The target was UPF0122 protein GX807_03210 from Erysipelotrichia bacterium.

Target sequence: MSELENIILANKLLEVYGDLLTSNQKAIMSDYYAYNLSFAEIAKNRKISRAAVSDSLKKSLLKLENFENKLQIIKNNGQILKDLEQLEMLSKDVQILELINKIKGMM

Starting nanobody, numbered sequentially along the chain: QVQLQESGGGLVQTGGSLRLSCKASGRIRNIYVMAWSRQAPGKQREFVASIVDYLDFTYYSGSVKGRFTVSRDNAKETVYLQMNDLKPEDSAVYYCAARNYFIGDYSESGFDYWGRGTQVTVSS

Structure prediction before any mutation:
């Protein structure tokens, strides 16, 4: 798997569900996936072992995946966005197009 | 709890095209990634292409990039593999695969569900 693809997908999970993690879990996840710090850098900065960093990332990612499996916000928003894009292609009415853009902004 | 059924395999000449289909059924709401892999006789199963459900996020092996396109018809719960400019080395049993989570690898162990496969044979 491309490392870039894993980073993109993990950051999507963090964007939607990151606030449901503990402060420490979210911070370590952000260090690795958003700020591109190595396990060694995270371990040094947070004064924990590399093994603890690895364990936190694994458990946090599993938790985020479980949230999406149960709540399906990412999946549902993806489907809604595709339907809105199809509506944009079908309409020339400025008022309808403005409403579509407003809905997309709420997502 | 998820069943995957491939179709569309067959015999095609070098340079030809073929479209495979994979229909998913059962508890499909929890599937996040669908993929195609292939296995030639005497070879290990190899990744071909994947698509992340509803996000249009696709990934291709280097050997098929530019020739193959994966796509999804959400209404029919079907994933397609459009194979263009086929070569004899593309001959294999093609398998559909799926998993319940976004992040994973593309190895055989990275997927939870597998279809039974469909044969593609590319003649000289």
């Amino acid at each position: 798997m491309s490392e870039l693809e894993n980073i993109i997908l993990a950051n999507k999970l963090l964007e939607v569900y990151g606030d449901l993690l503990t402060s420490n879990q979210k911070a370590i996840m952000s260090d690795y996936y958003a700020y591109n710090l190595s396990f060694a850098e995270i371990a040094k900065n947070r004064k924990i072992s590399r093994a603890a960093v690895s364990d936190s990332l694994k458990k946090s990612l599993l938790k985020l995946e479980n949230f999406e499996n149960k709540l399906q916000i990412i999946k549902n928003n993806g489907q809604i966005l595709k339907d809105l894009e199809q509506l944009e292609m079908l309409s020339k009415d400025v008022q309808i197009l403005e409403l579509i853009n407003k809905i997309k902004g709420m997502m | 709890q998820v069943q995957l059924q491939e179709s569309g395999g067959g015999l095609v000449q070098t340079g030809g095209s073929l479209r495979l289909s994979c229909k998913a059924s059962g508890r499909i709401r929890n599937i996040y990634v669908m993929a195609w892999s292939r296995q030639a006789p005497g070879k290990q199963r190899e990744f071909v292409a994947s698509i992340v459900d509803y996000l249009d996020f696709t990934y291709y092996s280097g050997s098929v990039k530019g020739r193959f396109t994966v796509s999804r018809d959400n209404a029919k719960e079907t994933v397609y593999l459009q194979m263009n400019d086929l070569k004899p080395e593309d001959s294999a049993v093609y398998y559909c695969a799926a998993r319940n989570y976004f992040i994973g690898d593309y190895s055989e162990s990275g997927f939870d569900y597998w279809g039974r496969g469909t044969q593609v044979t590319v003649s000289s």

All structures and binding effects were predicted by computation rather than measured.

With phenylalanine in place of Tyr54 in the binder's CDR2, predicted binding improved. Tyrosine had rested against target Lys75, Gly78 and Gln79, whereas phenylalanine exchanged Gln79 for Ile74, suggesting that the ring settled into a more hydrophobic position without its hydroxyl. New contacts elsewhere included a salt bridge from binder Asp53 to target Lys82. This variant became the parent sequence.

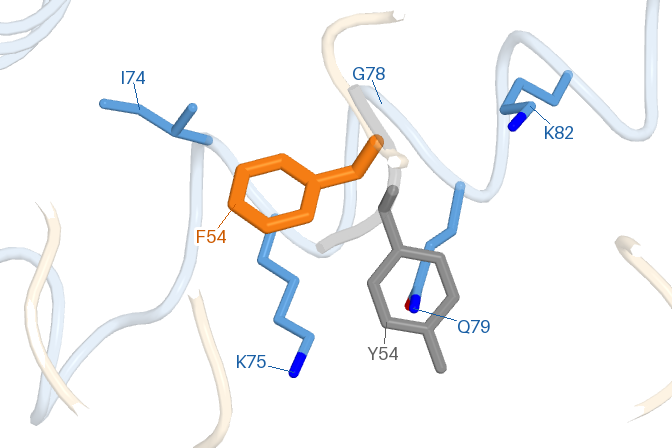
Phenylalanine (orange) in place of Tyr54 (gray), with target Ile74, Lys75, Gly78, Gln79 and Lys82 in blue. Throughout, dashed lines are the polar contacts of just the one model drawn; some don't hold up in repeat predictions, and the text doesn't count them.

With glutamate in place of Tyr59 in CDR2, computed affinity for the target held steady. Tyrosine had lain against target Met1 and Glu5, while glutamate only grazed Ser2 and Glu5. The ring's contacts with the target's N terminus therefore seemed to contribute little. The parent sequence was retained.

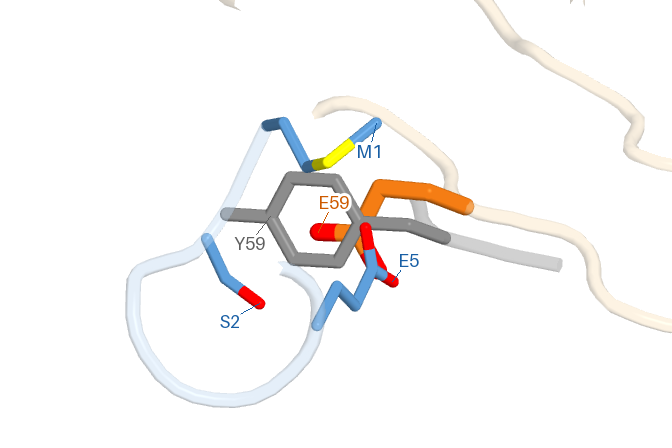
Glutamate in place of Tyr59, with target Met1, Ser2 and Glu5.

The variant with glutamate in place of Ile31 in CDR1 and threonine in place of Tyr101 in CDR3 was predicted to bind far worse. Ile31 had made a backbone hydrogen bond to target Lys75, and Tyr101 had leaned on target Glu65. The variant could not be placed reliably on the target, so its contacts offered no explanation, and neither substitution could be singled out. Both were discarded.

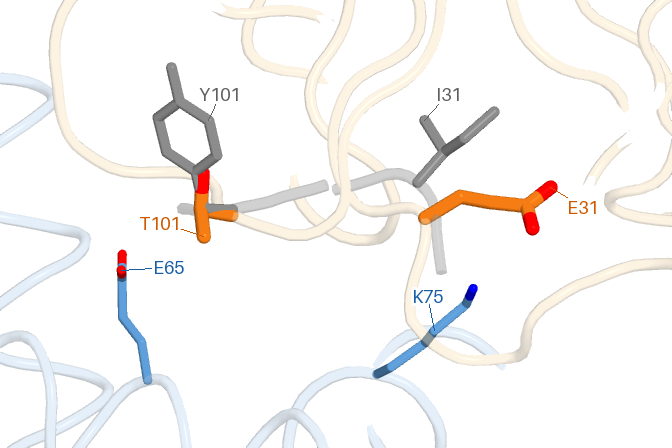
Glutamate in place of Ile31 and threonine in place of Tyr101, with target Glu65 and Lys75.

Modelled binding was essentially unaffected by glutamate in place of Arg29 in CDR1. A side-chain hydrogen bond to target Gln72 disappeared, but the backbone hydrogen bonds to target Gln72 and Lys75 survived. This position apparently acted through its main chain, which would explain its tolerance of a charge reversal. Arginine was kept.

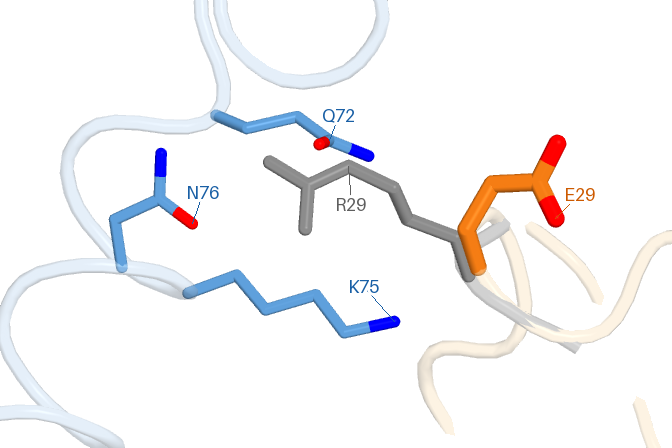
Glutamate in place of Arg29, with target Gln72, Lys75 and Asn76.

With asparagine in place of Tyr32 in CDR1, predicted affinity went down. Tyrosine had hydrogen-bonded to both the backbone and side chain of target Glu68 while lying against Glu68 and Lys75. Asparagine bonded to target Asn69 instead, and binder Arg29 and Ile31 lost their backbone hydrogen bonds to the target. The long aromatic side chain probably anchored the surrounding loop, and it stayed in the parent sequence.

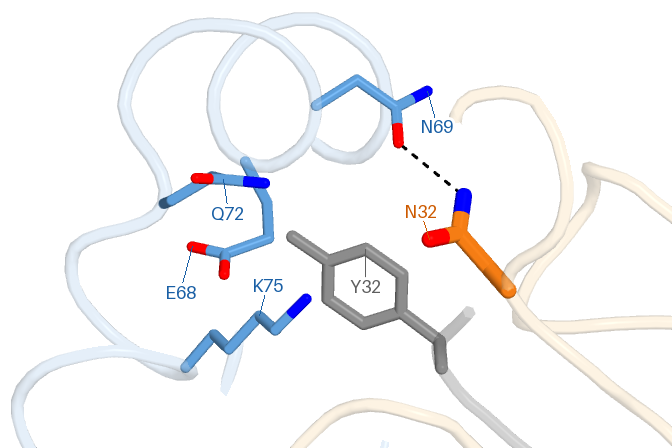
Asparagine in place of Tyr32, with target Glu68, Asn69, Gln72 and Lys75.

The variant with leucine in place of Phe102 in CDR3 was predicted to bind the target better. Phenylalanine had contacted target Leu9, Leu13 and Ile74; leucine kept Leu13, along with the backbone hydrogen bond to target Glu65. The contacts alone did not explain the gain, although a smaller, flexible side chain may have fitted this hydrophobic patch with less strain. The substitution was carried forward.

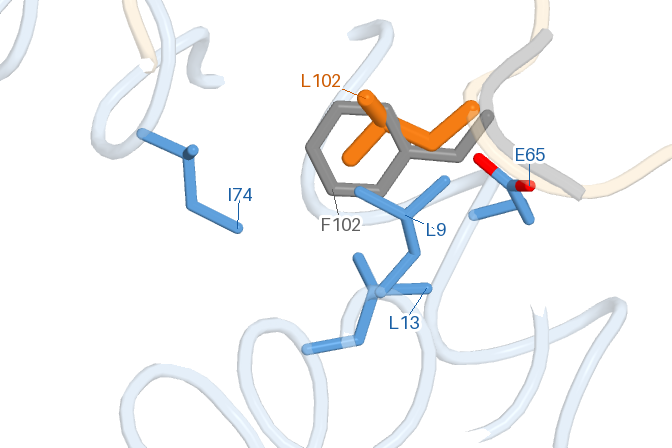
Leucine in place of Phe102, with target Leu9, Leu13, Glu65 and Ile74.

For tryptophan in place of Tyr59 in CDR2, computed binding was about unchanged. The indole preserved tyrosine's contacts with target Ser2 and Glu5 and added a hydrogen bond to Glu5. That bond may have been worth little more than the bonds to water it replaced. The substitution was not adopted.

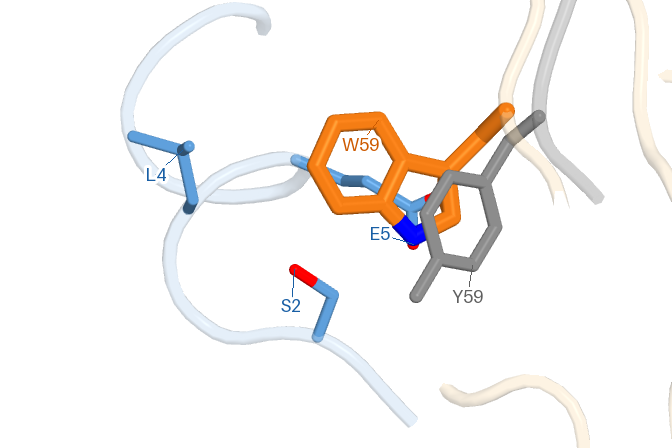
Tryptophan in place of Tyr59, with target Ser2, Leu4 and Glu5.

Expected affinity held steady with tyrosine in place of Phe57 in CDR2. Phenylalanine had touched target Glu5, Ile8 and Leu9, whereas the more polar ring retained only Glu5. Binder Leu102 meanwhile gained contact with target Leu9, possibly offsetting the loss. The parent sequence remained as it was.

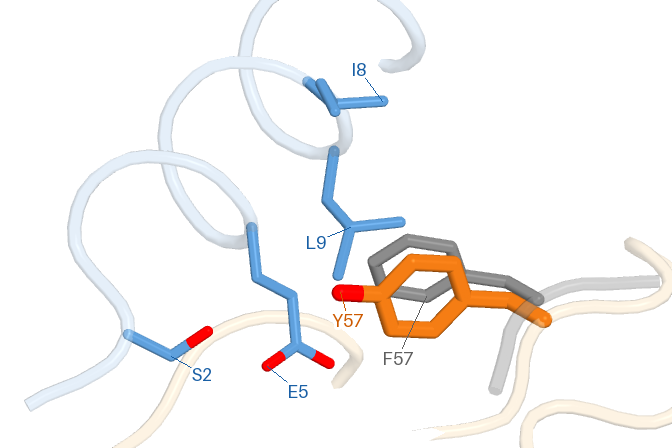
Tyrosine in place of Phe57, with target Ser2, Glu5, Ile8 and Leu9.

The variant carrying valine in place of Ile103 in CDR3 was modelled as binding better. Both residues nestled against target Asn6, Leu9, Ala10 and Leu61 and made a backbone hydrogen bond to Glu65, so the contacts did not account for the difference. One possibility was that a tight site more readily accepted the shorter β-branched side chain. Valine entered the parent sequence.

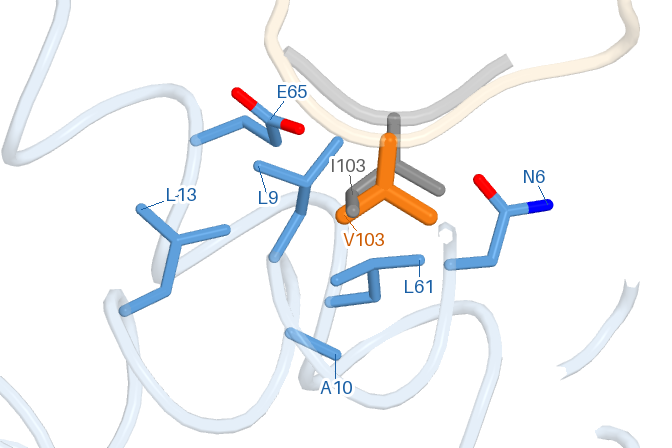
Valine in place of Ile103, with target Asn6, Leu9, Ala10, Leu13, Leu61 and Glu65.

With asparagine in place of Leu102 and histidine in place of Val103 in CDR3, predicted binding suffered severely. The aliphatic pair had covered a surface including target Leu9, Ala10, Leu13 and Leu61. In the variant the nanobody sat differently: Asn102 merely brushed target Leu62, Glu65 and Asn66, and His103 kept only its backbone hydrogen bond to Glu65. Polar groups were probably ill suited to the hydrophobic patch, although their separate effects were unresolved. Neither was kept.

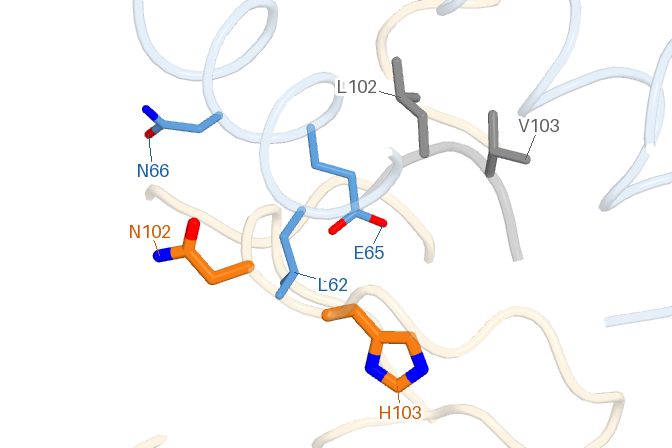
Asparagine in place of Leu102 and histidine in place of Val103, with the earlier binder superimposed on the new pose beside target Leu62, Glu65 and Asn66.

With serine in place of Arg29 in CDR1, computed affinity stayed level. Serine made the same backbone hydrogen bonds to target Gln72 and Lys75 as arginine. Like the glutamate variant, this suggested that the side chain mattered little here. The parent sequence was unchanged.

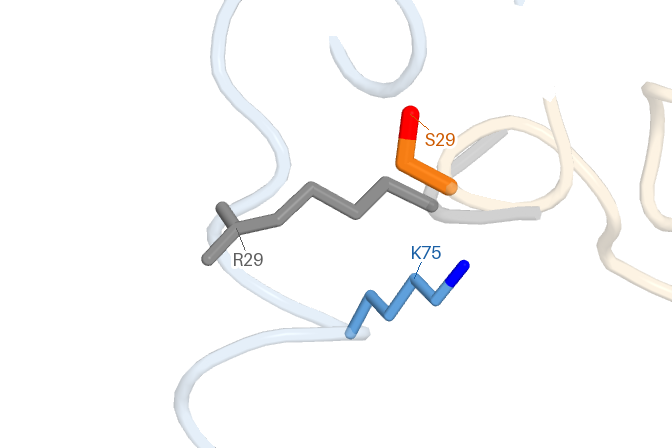
Serine in place of Arg29, with target Lys75.

The variant with valine in place of Leu102 in CDR3 was predicted to bind far worse. Valine still reached target Leu9 and Leu13, kept the backbone hydrogen bond to Glu65 and now also pressed against that residue. Elsewhere, despite some new contacts, binder Tyr32 lost its bond to the backbone of target Glu68, and binder Phe54 and Leu55 parted from target Lys75 and Ile74, respectively. A short side chain branching next to the backbone may have shifted the wider interface. Leucine was retained.

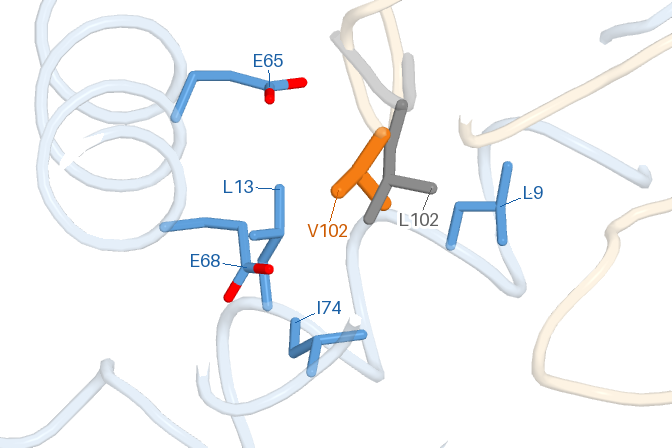
Valine in place of Leu102, with target Leu9, Leu13, Glu65, Glu68 and Ile74.

With serine in place of Arg29 in CDR1 and glycine in place of Tyr101 in CDR3, modelled binding suffered. Serine again preserved the backbone hydrogen bonds, but glycine scarcely reached target Glu65, against which tyrosine had rested. Because serine alone had been neutral, glycine was the likely cause, whether through lost packing or a more flexible loop. The variant was set aside.

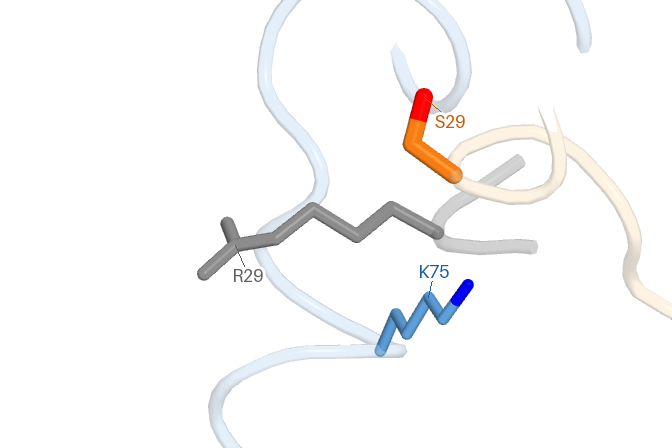
Serine in place of Arg29, one of this variant's two substitutions, with target Lys75.

With tryptophan in place of Asp56 and leucine in place of Phe57 in CDR2, predicted affinity went up. Aspartate had formed a salt bridge with target Lys82 but lay near the similarly charged Glu85, whereas tryptophan spread across target Leu81, Lys82 and Glu85. At binder position 57, contact moved from target Glu5 and Ile8 to Ile8 and Leu9. Relief of repulsion and greater nonpolar burial could both have helped, but neither substitution was tested alone. The pair was carried forward.

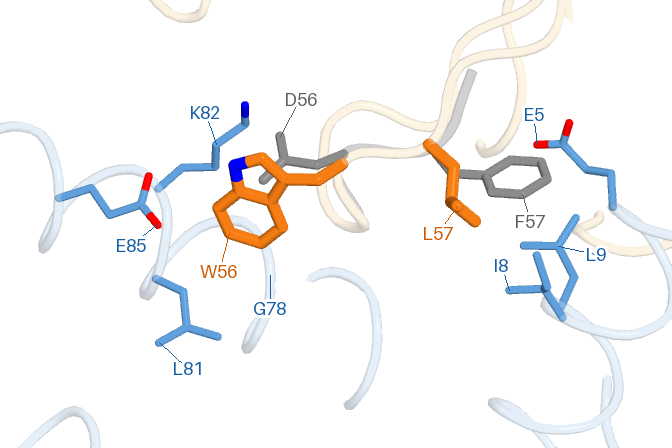
Tryptophan in place of Asp56 and leucine in place of Phe57, with target residues including Ile8, Leu9, Leu81, Lys82 and Glu85.

The variant with tryptophan in place of Phe54 in CDR2 was expected to bind worse. The indole kept the contacts with target Ile74, Lys75 and Gly78 and extended to Gln79, so no lost contact explained the decline. Tyrosine had also reached Gln79 and been less favorable, suggesting that the site preferred a compact, wholly nonpolar ring. Phenylalanine stayed.

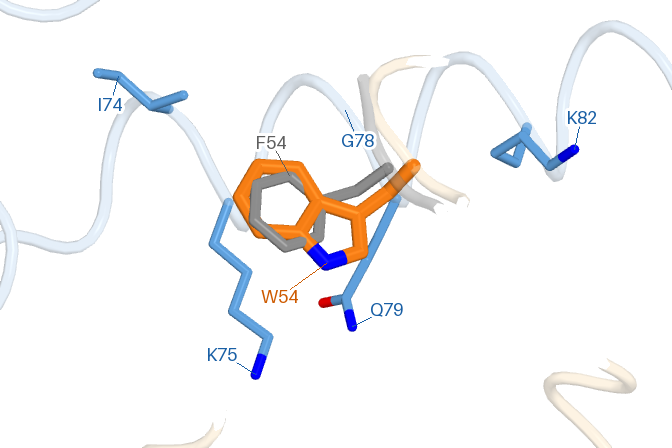
Tryptophan in place of Phe54, with target Ile74, Lys75, Gly78, Gln79 and Lys82.

For leucine in place of Phe54 in CDR2, computed binding deteriorated sharply. Leucine left the surface formed by target Ile74, Lys75 and Gly78 and met Leu9 and Lys12 instead. Among other rearrangements, binder Asp53 switched its salt bridge from target Lys82 to Lys75. Hydrophobicity alone seemed insufficient, perhaps because a flat ring was needed to cover the helix at target Gly78. The substitution was rejected.

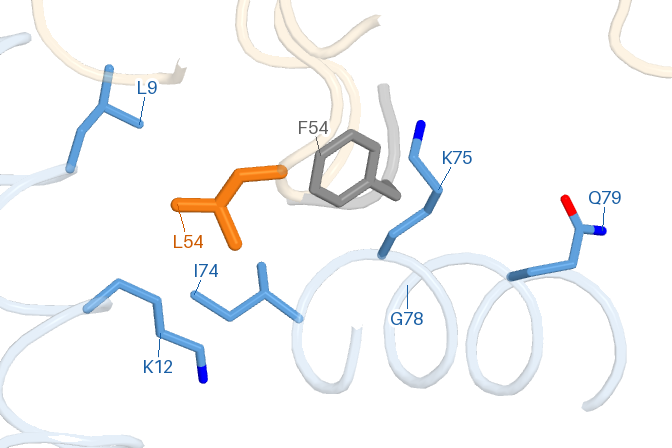
Leucine in place of Phe54, with target Leu9, Lys12, Ile74, Lys75, Gly78 and Gln79.

With lysine in place of Tyr59 in CDR2, predicted affinity rose. Tyrosine had hydrogen-bonded to the backbone of target Met1 and Ser2 and lain against them and Glu5. Lysine remained against Glu5 and formed salt bridges with target Glu3 and Glu5, while binder Tyr106 gained contact with Glu3. Pairing with these acids probably supplied what tyrosine, tryptophan and glutamate could not, and glutamate may have escaped a penalty by staying largely clear of them. Lysine was adopted.

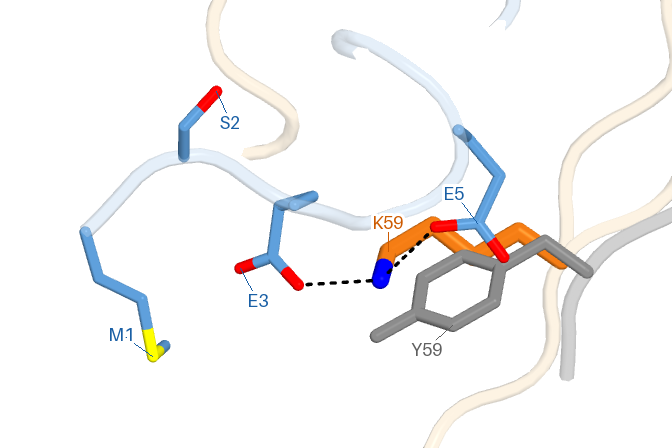
Lysine in place of Tyr59, with target Met1, Ser2, Glu3 and Glu5.

The best design overall combined Phe54, Trp56, Leu57, Lys59, Leu102 and Val103. It was predicted to bind far better than the starting nanobody, and its interface was modelled with confidence.

Final sequence: QVQLQESGGGLVQTGGSLRLSCKASGRIRNIYVMAWSRQAPGKQREFVASIVDFLWLTKYSGSVKGRFTVSRDNAKETVYLQMNDLKPEDSAVYYCAARNYLVGDYSESGFDYWGRGTQVTVSS

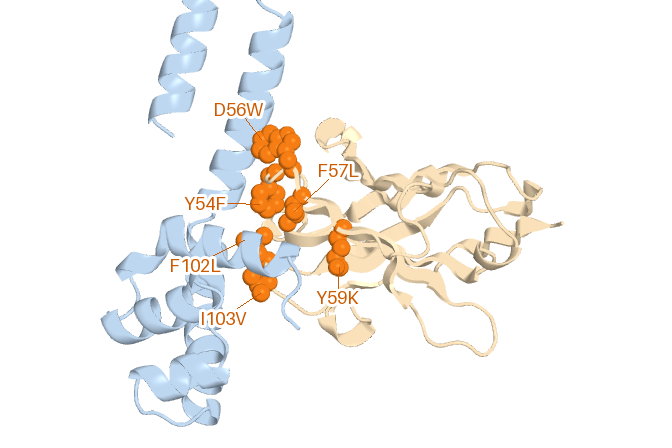
The final complex, with the target in pale blue, the binder in pale orange and side chains differing from the start as orange spheres.

Taken together, the predictions favored closely sized nonpolar side chains against the target's helices. In CDR3, binder Leu102 and Val103 suited the patch around target Leu9, Ala10, Leu13 and Leu61 while their backbones bonded to Glu65. In CDR2, phenylalanine was preferred at position 54, over target Ile74, Lys75 and Gly78. Binder Trp56 and Leu57 were favored as a pair, facing the target around Leu81 and Ile8, respectively. Around this core, the predictions favored a positive charge at binder position 59 for target Glu3 and Glu5, tyrosine at 32 to hydrogen-bond with target Glu68, and probably tyrosine at 101 against target Glu65. Binder position 29 bonded mainly through its backbone and accepted each side chain tried.

The changes to avoid in the binder, on these predictions, were leucine or tryptophan at 54, valine at 102, a polar pair at 102 and 103, asparagine at 32, probably glycine at 101, and the combination of glutamate at 31 with threonine at 101.